# Shaping a helical minibinder around a histidine

A histidine sits at the end of a short helix on the stress-response A/B barrel domain-containing protein from Methylomonas. Its ring offers a flat face to a binding partner, with proline and leucine side chains nearby and an aspartate on a neighbouring helix. That patch was the site for a 93-residue minibinder. Every structure and binding effect described here was predicted by computer, and none was measured.

Target sequence: MLTPDPIAPSGGSVHHVALVWLKQAGDPAARRQYIELSRPLEHLPGVLSYRLGTPLEVRRERASTALDKGYDVAVSATFADPNALEAFLKNPDYQAVAQQQLRPLVDKYKVYEFAE

Starting binder: MSLEELVEELYEEYLKLFRRLGASEEAERELRYFYKAFLSSLDNLSKSSSFDDESLKRAFNYFPIFFRIIARRVLERERERRERRRRRRRRRR

Co-folded model of the target and the binder:
């Protein structure tokens, strides 16, 4: 490095991860419905990536008590900084989709947010 | 008017808007992709034994929001694409 970068922005990425337990737990159709209804949120301002999935089976040599496959849908979204995440959560279209379409399907959420 | 007819009318109105704005074939394909995804989701709901008045209400409230989000995003990508082309032409001169 010819000139050090003394203050680089931390990673530039903020992560919002949600694990979703549906009222119809384990039901493939309910999982699909949640994913389909939430997918437009990827296109809201400030969203850098928005990934949706269901629990993954990976072969392990031994069982792990740390592995929690009890959820129905995982959401992984990224933003440039905390202000972008805050704006996303306050966005009226996000709130309308979350409250009117997604929440009625949901038993509980667990949300984890972190910066790189 | 059926729910499917309502969704189709919303799609056609946004498609007309896209064409009036000169949107690319890629933008029209994106809009059509999401419209078909909605029809598939709606078809799945109508086959469910749990389809009821609340599900119908949620669908009516959702479609305008969905189309607004998608249309806005697709048109933003069009605007960005046009600006990148303009900047490239200026730099070549």
């Amino acid at each position: 490095m010819l000139t050090p970068d003394p203050i680089a922005p931390s990673g530039g990425s903020v992560h919002h991860v949600a694990l979703v337990w549906l009222k119809q737990a384990g039901d493939p159709a309910a999982r699909r419905q949640y994913i389909e209804l939430s997918r437009p949120l990827e296109h809201l301002p400030g969203v850098l990536s928005y990934r949706l999935g269901t629990p993954l089976e990976v072969r392990r040599e031994r069982a792990s008590t740390a592995l929690d496959k009890g959820y129905d849908v995982a959401v992984s979204a990224t933003f440039a900084d905390p202000n972008a995440l805050e704006a996303f959560l306050k966005n009226p279209d996000y709130q309308a989709v979350a409250q009117q379409q997604l929440r009625p399907l949901v038993d509980k959420y667990k949300v984890y947010e972190f910066a790189e | 008017m059926s729910l499917e007819e309502l969704v189709e009318e919303l799609y056609e109105e946004y498609l007309k808007l896209f064409r009036r704005l000169g949107a690319s074939e890629e933008a029209e394909r994106e809009l059509r992709y999401f419209y078909k995804a909605f029809l598939s989701s709606l078809d799945n709901l109508s086959k469910s034994s749990s389809f009821d008045d609340e599900s119908l209400k949620r669908a009516f409230n959702y479609f305008p929001i969905f189309f607004r989000i998608i249309a806005r995003r697709v048109l933003e990508r069009e605007r960005e694409r046009r600006e990148r082309r303009r900047r490239r032409r200026r730099r070549r001169r």

The histidine was the target's H43, and the binder's second and third helices lay against the surface around it. A script chose the edits, always on the binder, and each variant was compared with the baseline, the best design up to that point.

## The glutamine edge and the L37 patch

The first variant was L45→E/R58→K/N61→Q. L45 had rested on the target's Q33, R58 had made a backbone hydrogen bond with Q101 and touched P104, and N61 had grazed Q100 and Q101. It underperformed in silico and had no reliable docked arrangement, so its contacts were unknown. Placing a glutamate near the target's acidic E36 may have cost something.

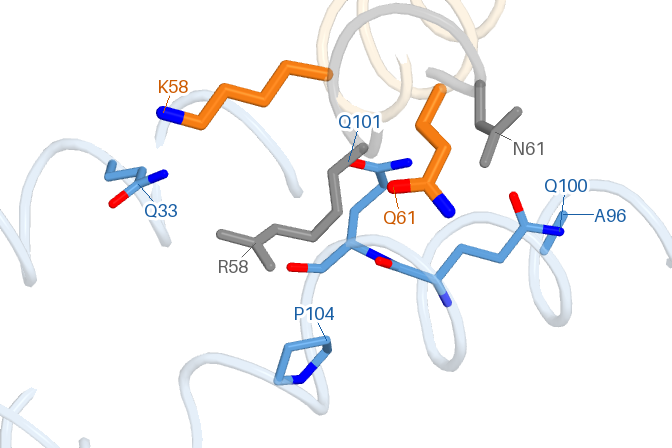
R58→K/N61→Q overlaid on the baseline pose near target Q100, Q101 and P104, with old side chains gray, new ones orange and target residues blue. Throughout, dashed lines are the polar contacts of just the one model drawn; the description keeps to bonds found in a majority of the models.

S41→K/Y62→L/R73→H replaced a serine hydrogen-bonded to target E36, an arginine against H43, and a tyrosine that lay across L37, P40, V97 and Q101 while hydrogen-bonding to the L37 backbone. The modelled interaction got weaker and its geometry uncertain. One possible reason was that leucine lacks both tyrosine's reach and its hydroxyl.

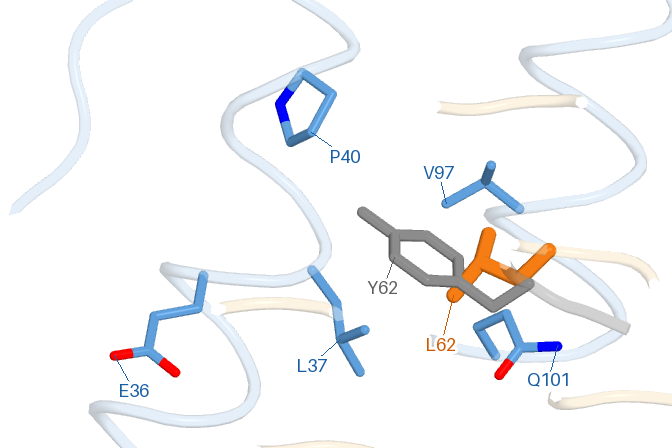
Y62→L beside target L37, P40, V97 and Q101.

## The pocket between P40 and D93

In N61→Y/I69→L/I70→D, the lightly engaged N61 changed along with two isoleucines. I69 had nestled among target P40, H43, L44 and D93, and I70 had leaned on H43. The variant was predicted to bind worse, with no clear placement. Aspartate at 70 probably suited a nonpolar contact poorly.

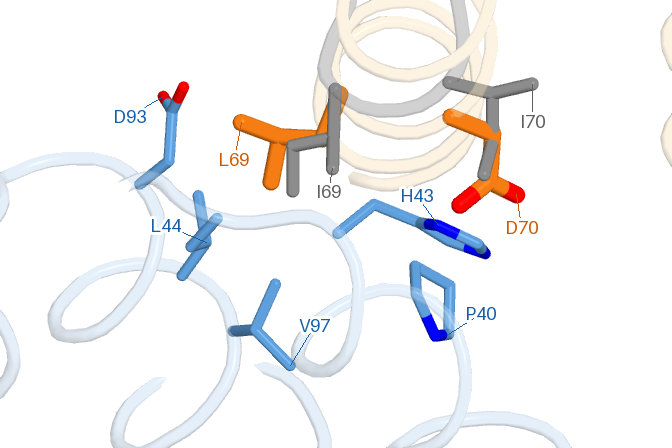
I69→L/I70→D overlaid on the baseline pose near target P40, H43, L44 and D93.

## The E36 flank and its neighbours

S41→P/N61→T/R72→D removed the serine bonded to target E36, the peripheral asparagine, and an arginine with no lasting contact. The set was predicted to be harmful, and no dependable complex emerged. Proline cannot donate a backbone hydrogen bond, so it may have distorted the second helix.

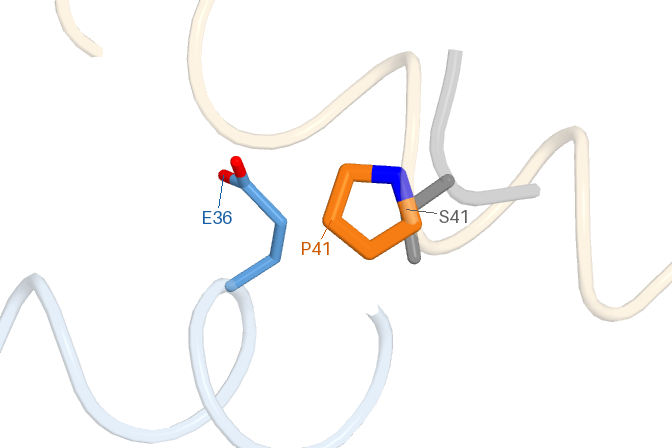
S41→P next to target E36.

N61→Y/Y62→I/R73→S changed the residues facing target Q100, L37 and H43, respectively. This variant underperformed in silico, its position unresolved. A new tyrosine at 61 seemingly could not make up for the accompanying losses, including the one next door.

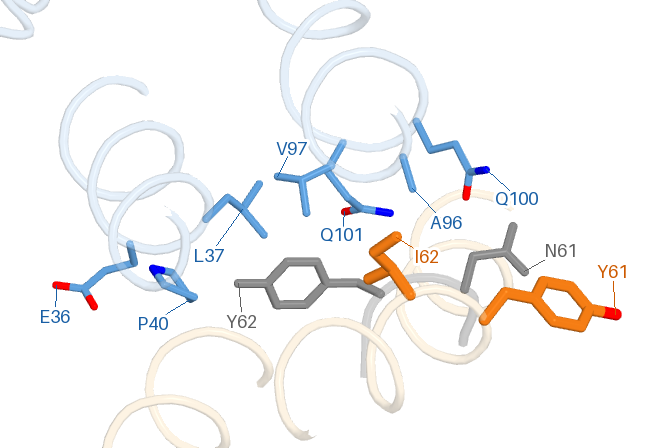
Y62→I/N61→Y near target L37, P40, Q100 and Q101.

S41→D/N44→R/R58→F altered the partners of target E36 and Q101, plus N44, which had no regular partner. Predicted binding was worse, and the docking was too uncertain to read. Aspartate facing E36 could have brought like charges together, though the edits could not be judged separately.

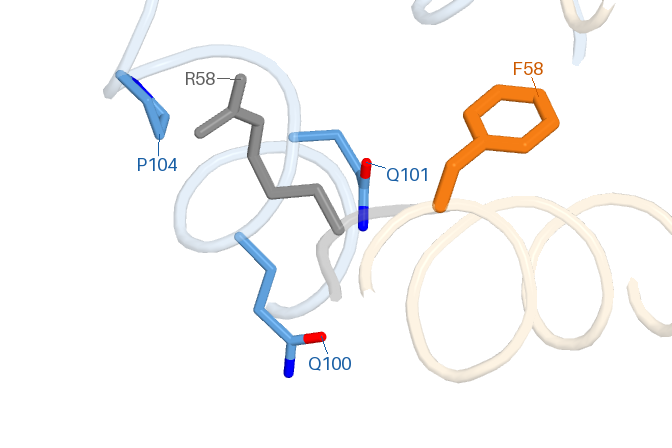
R58→F overlaid on the baseline pose near target Q100, Q101 and P104.

With S41→G/L45→F/Y62→R, the side chains meeting target E36, Q33 and the L37 patch all changed. The modelled interaction weakened, leaving no trustworthy contacts. Glycine tends to loosen helices, and arginine would have placed a charge on a largely nonpolar surface.

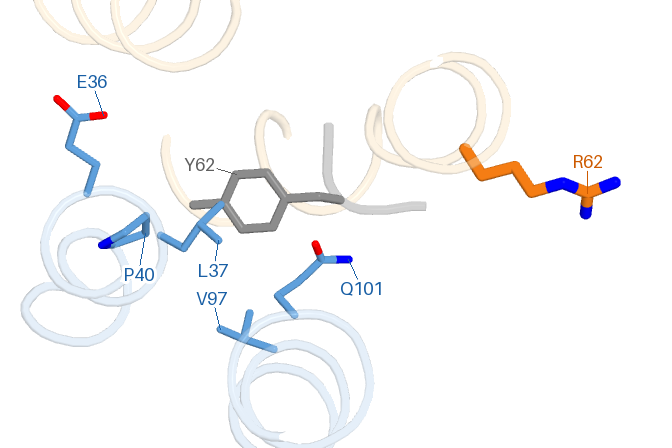
Y62→R overlaid on the baseline pose near target L37, P40, V97 and Q101.

## Around the H43 ring

I69→Y/R73→T/R77→Q exchanged the isoleucine in the pocket and two arginines, R73 against target H43 and R77 just brushing it. The edits were predicted to be harmful, and the binder found no settled position. Tyrosine may have been too bulky for the pocket.

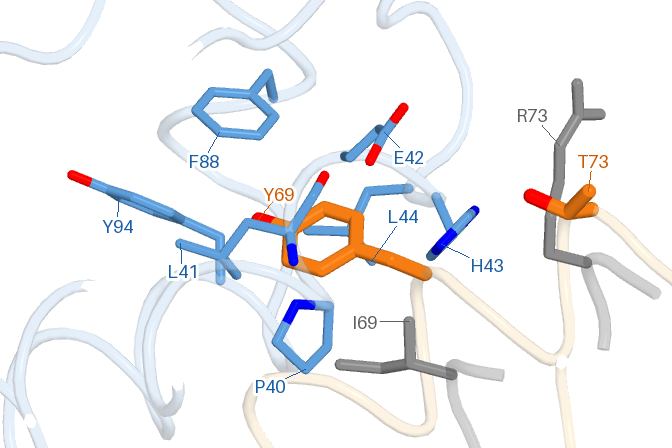
I69→Y/R73→T overlaid on the baseline pose near target P40, H43 and L44.

S41→Q/I69→L/R72→A involved the hydrogen bond to target E36, the same pocket, and the unengaged R72. It was predicted to bind worse, without a convincing pose. Leucine matches isoleucine in size but branches farther from the backbone, which might have spoiled a close fit.

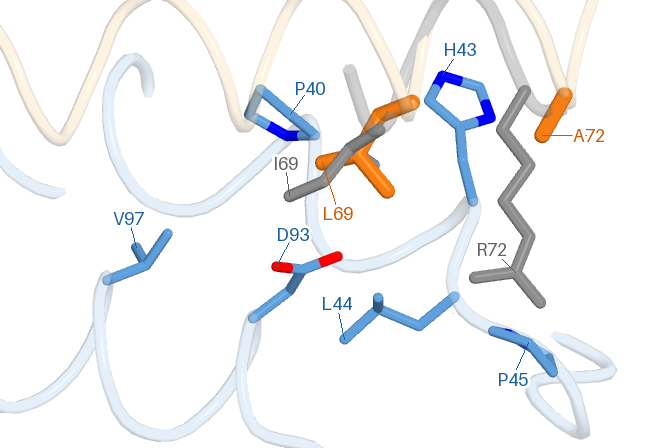
I69→L/R72→A near target P40, H43, L44 and D93.

Every residue replaced in F34→N/R73→N/R77→S had touched target H43, although R77 did so only faintly. The variant underperformed in silico and could not be placed reliably. Small polar side chains probably left much of the ring uncovered.

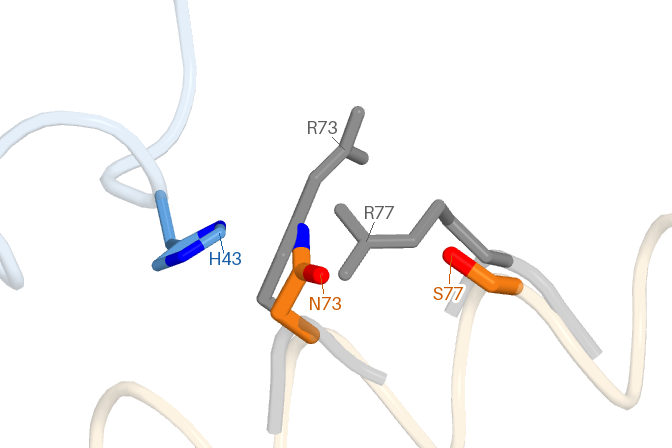
R73→N/R77→S beside target H43.

## The D93 side

R68→H/I69→L/R73→Q changed an arginine salt-bridged to target D93, the pocket isoleucine and the arginine on H43. The modelled interaction got weaker, with its arrangement in doubt. Histidine is short and mostly uncharged at neutral pH, so it was unlikely to preserve the bridge.

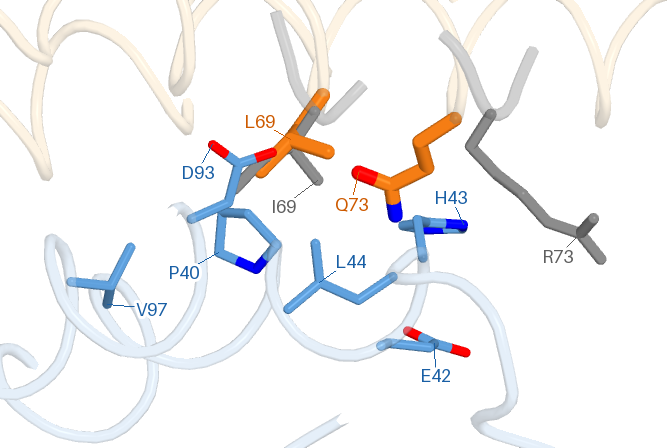
I69→L/R73→Q near target P40, H43, L44 and D93.

In L45→I/I65→T/R72→S, L45 had touched target Q33, I65 had rested against D93, and R72 had no consistent contact. Mild as these edits looked, they were predicted to be harmful. No firm pose was available to explain why, though threonine offered less nonpolar surface than isoleucine.

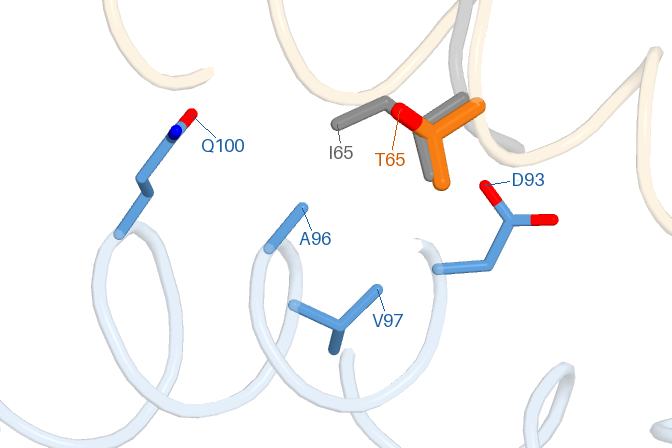
I65→T near target D93, A96, V97 and Q100.

## Across Q33, L37 and Q101

L45→N/R58→L/R77→V replaced the residues meeting target Q33 and Q101 and the one skimming H43. Predicted binding was poorer, and the contacts stayed undefined. Asparagine at 45 may have been unfavourable, since it is more polar than leucine and a weaker helix former.

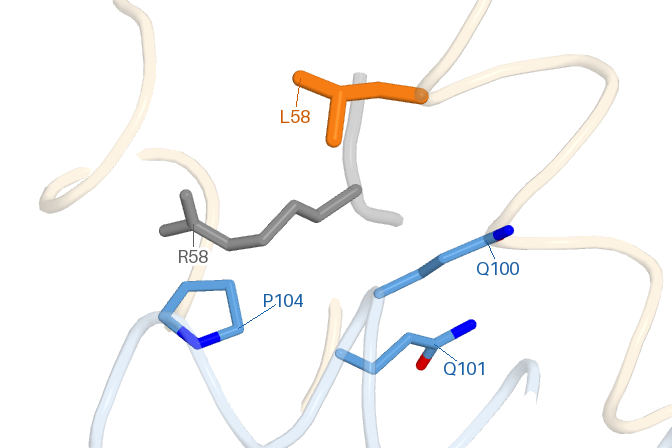
R58→L near target Q100, Q101 and P104.

S41→Y/R58→I/I69→W took away the partners of target E36 and Q101 and the isoleucine beside L44. It underperformed in silico, with no credible docking. Tryptophan could have crowded a pocket that isoleucine already filled.

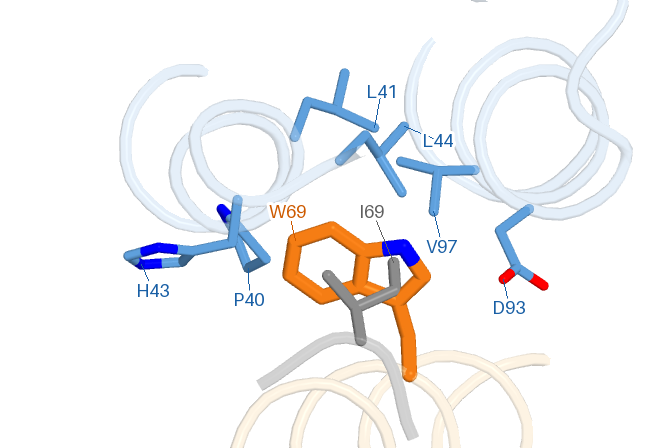
I69→W among target P40, H43, L44 and D93.

A37→E/R58→F/N61→D changed an alanine with no stable contact, the arginine bonded to target Q101, and the asparagine grazing Q100 and Q101. This variant outperformed the baseline in silico and replaced it, carrying all three edits forward. F58 now lay on target L37, while the binder's E37 stayed clear and D61 remained peripheral. The binder's S41 also gained packing against E36, and its N44 against the target's R32.

A phenyl ring on a leucine was a plausible gain. However, R58→F had also appeared in the weaker variant with S41→D/N44→R, so its companions seemed to matter, and the credit belonged to the set.

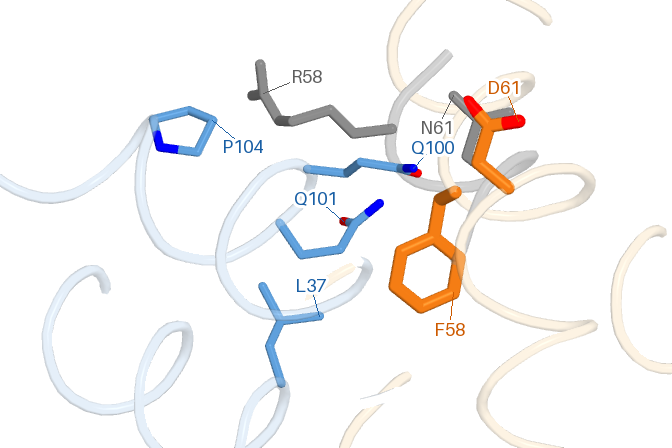
R58→F/N61→D near target L37, Q100 and Q101.

## Along the third helix to P45

On this baseline, K57→Y/R68→K/R73→H replaced a lysine just reaching target Q101, the arginine bridging to D93 and the arginine on H43. It was predicted to bind far worse, and no reliable pose survived. Lysine kept the charge at 68 but may have missed arginine's forked hydrogen-bonding geometry.

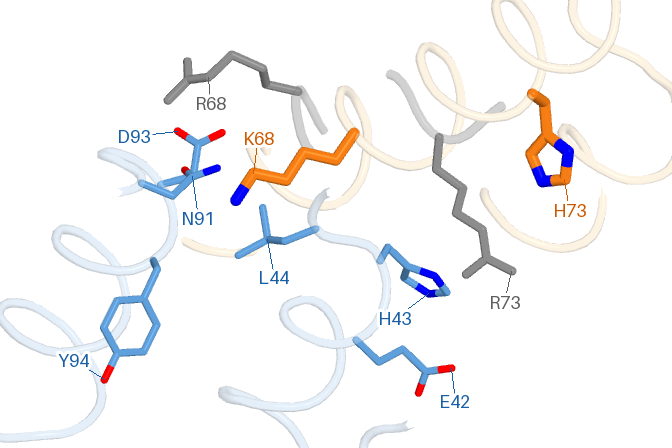
R73→H/R68→K overlaid on the baseline pose near target H43 and D93.

S41→D/F58→R/R73→G altered the residues lying against target E36, L37 and H43, returning position 58 to arginine. The modelled interaction got much weaker and lost its defined placement. Repulsion from E36, loss of the ring on L37 and a glycine within the helix could each have contributed.

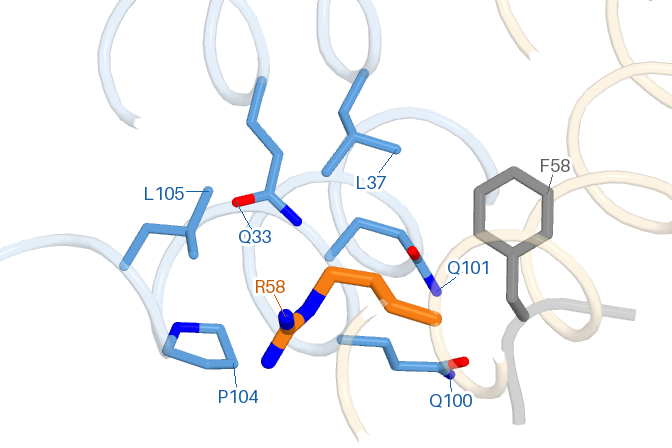
F58→R near target L37, Q100 and Q101.

R32→E/R73→Y/E76→R changed the binder's R32 and E76, neither in regular contact, and the arginine resting on target H43. The variant was predicted to bind far better and became the baseline. Y73 lay against H43, and R76 hydrogen-bonded to that residue's backbone while touching P45. E32 stayed off the target, and the binder's L45 gained a backbone hydrogen bond with Q33 and a contact with E36.

Tyrosine probably gave the histidine a broad ring to meet, while arginine could donate a hydrogen bond to a backbone carbonyl, which glutamate could not. Neither edit was tested alone.

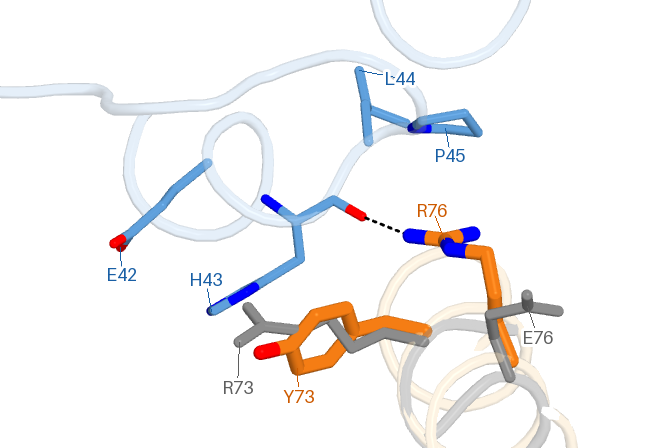
E76→R/R73→Y beside target H43, L44 and P45.

## The whole interface

That variant was the best overall. Carrying R32→E/A37→E/R58→F/N61→D/R73→Y/E76→R, it far outperformed the starting design in silico and had a confidently modelled interface.

Final binder: MSLEELVEELYEEYLKLFRRLGASEEAERELEYFYKEFLSSLDNLSKSSSFDDESLKFAFDYFPIFFRIIARYVLRRERERRERRRRRRRRRR

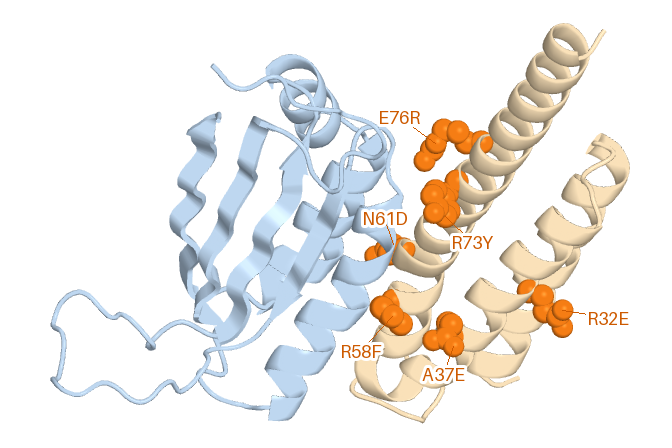
The final complex, with the target pale blue, the binder pale orange and side chains that differ from the start as orange spheres.

The predictions favoured surrounding the target's H43 with aromatic and nonpolar side chains, here the binder's F34, I69, I70 and Y73, with R76 reaching its backbone. The target's L37 and P40 suited the binder's rings F58, Y62 and F66, with L45 alongside and the tyrosine hydrogen-bonding to the L37 backbone. Target D93 was met by salt bridges from R68 and R72, while I65 lay against it and A96.

The predictions also favoured keeping the binder's S41, L45, Y62, R68 and I69, since every variant that changed one of them fared worse in silico. They argued against an acid facing target E36, bulky rings at 69, and short side chains or histidine at 73. Because the edits always came in groups, these preferences were inferences from combinations.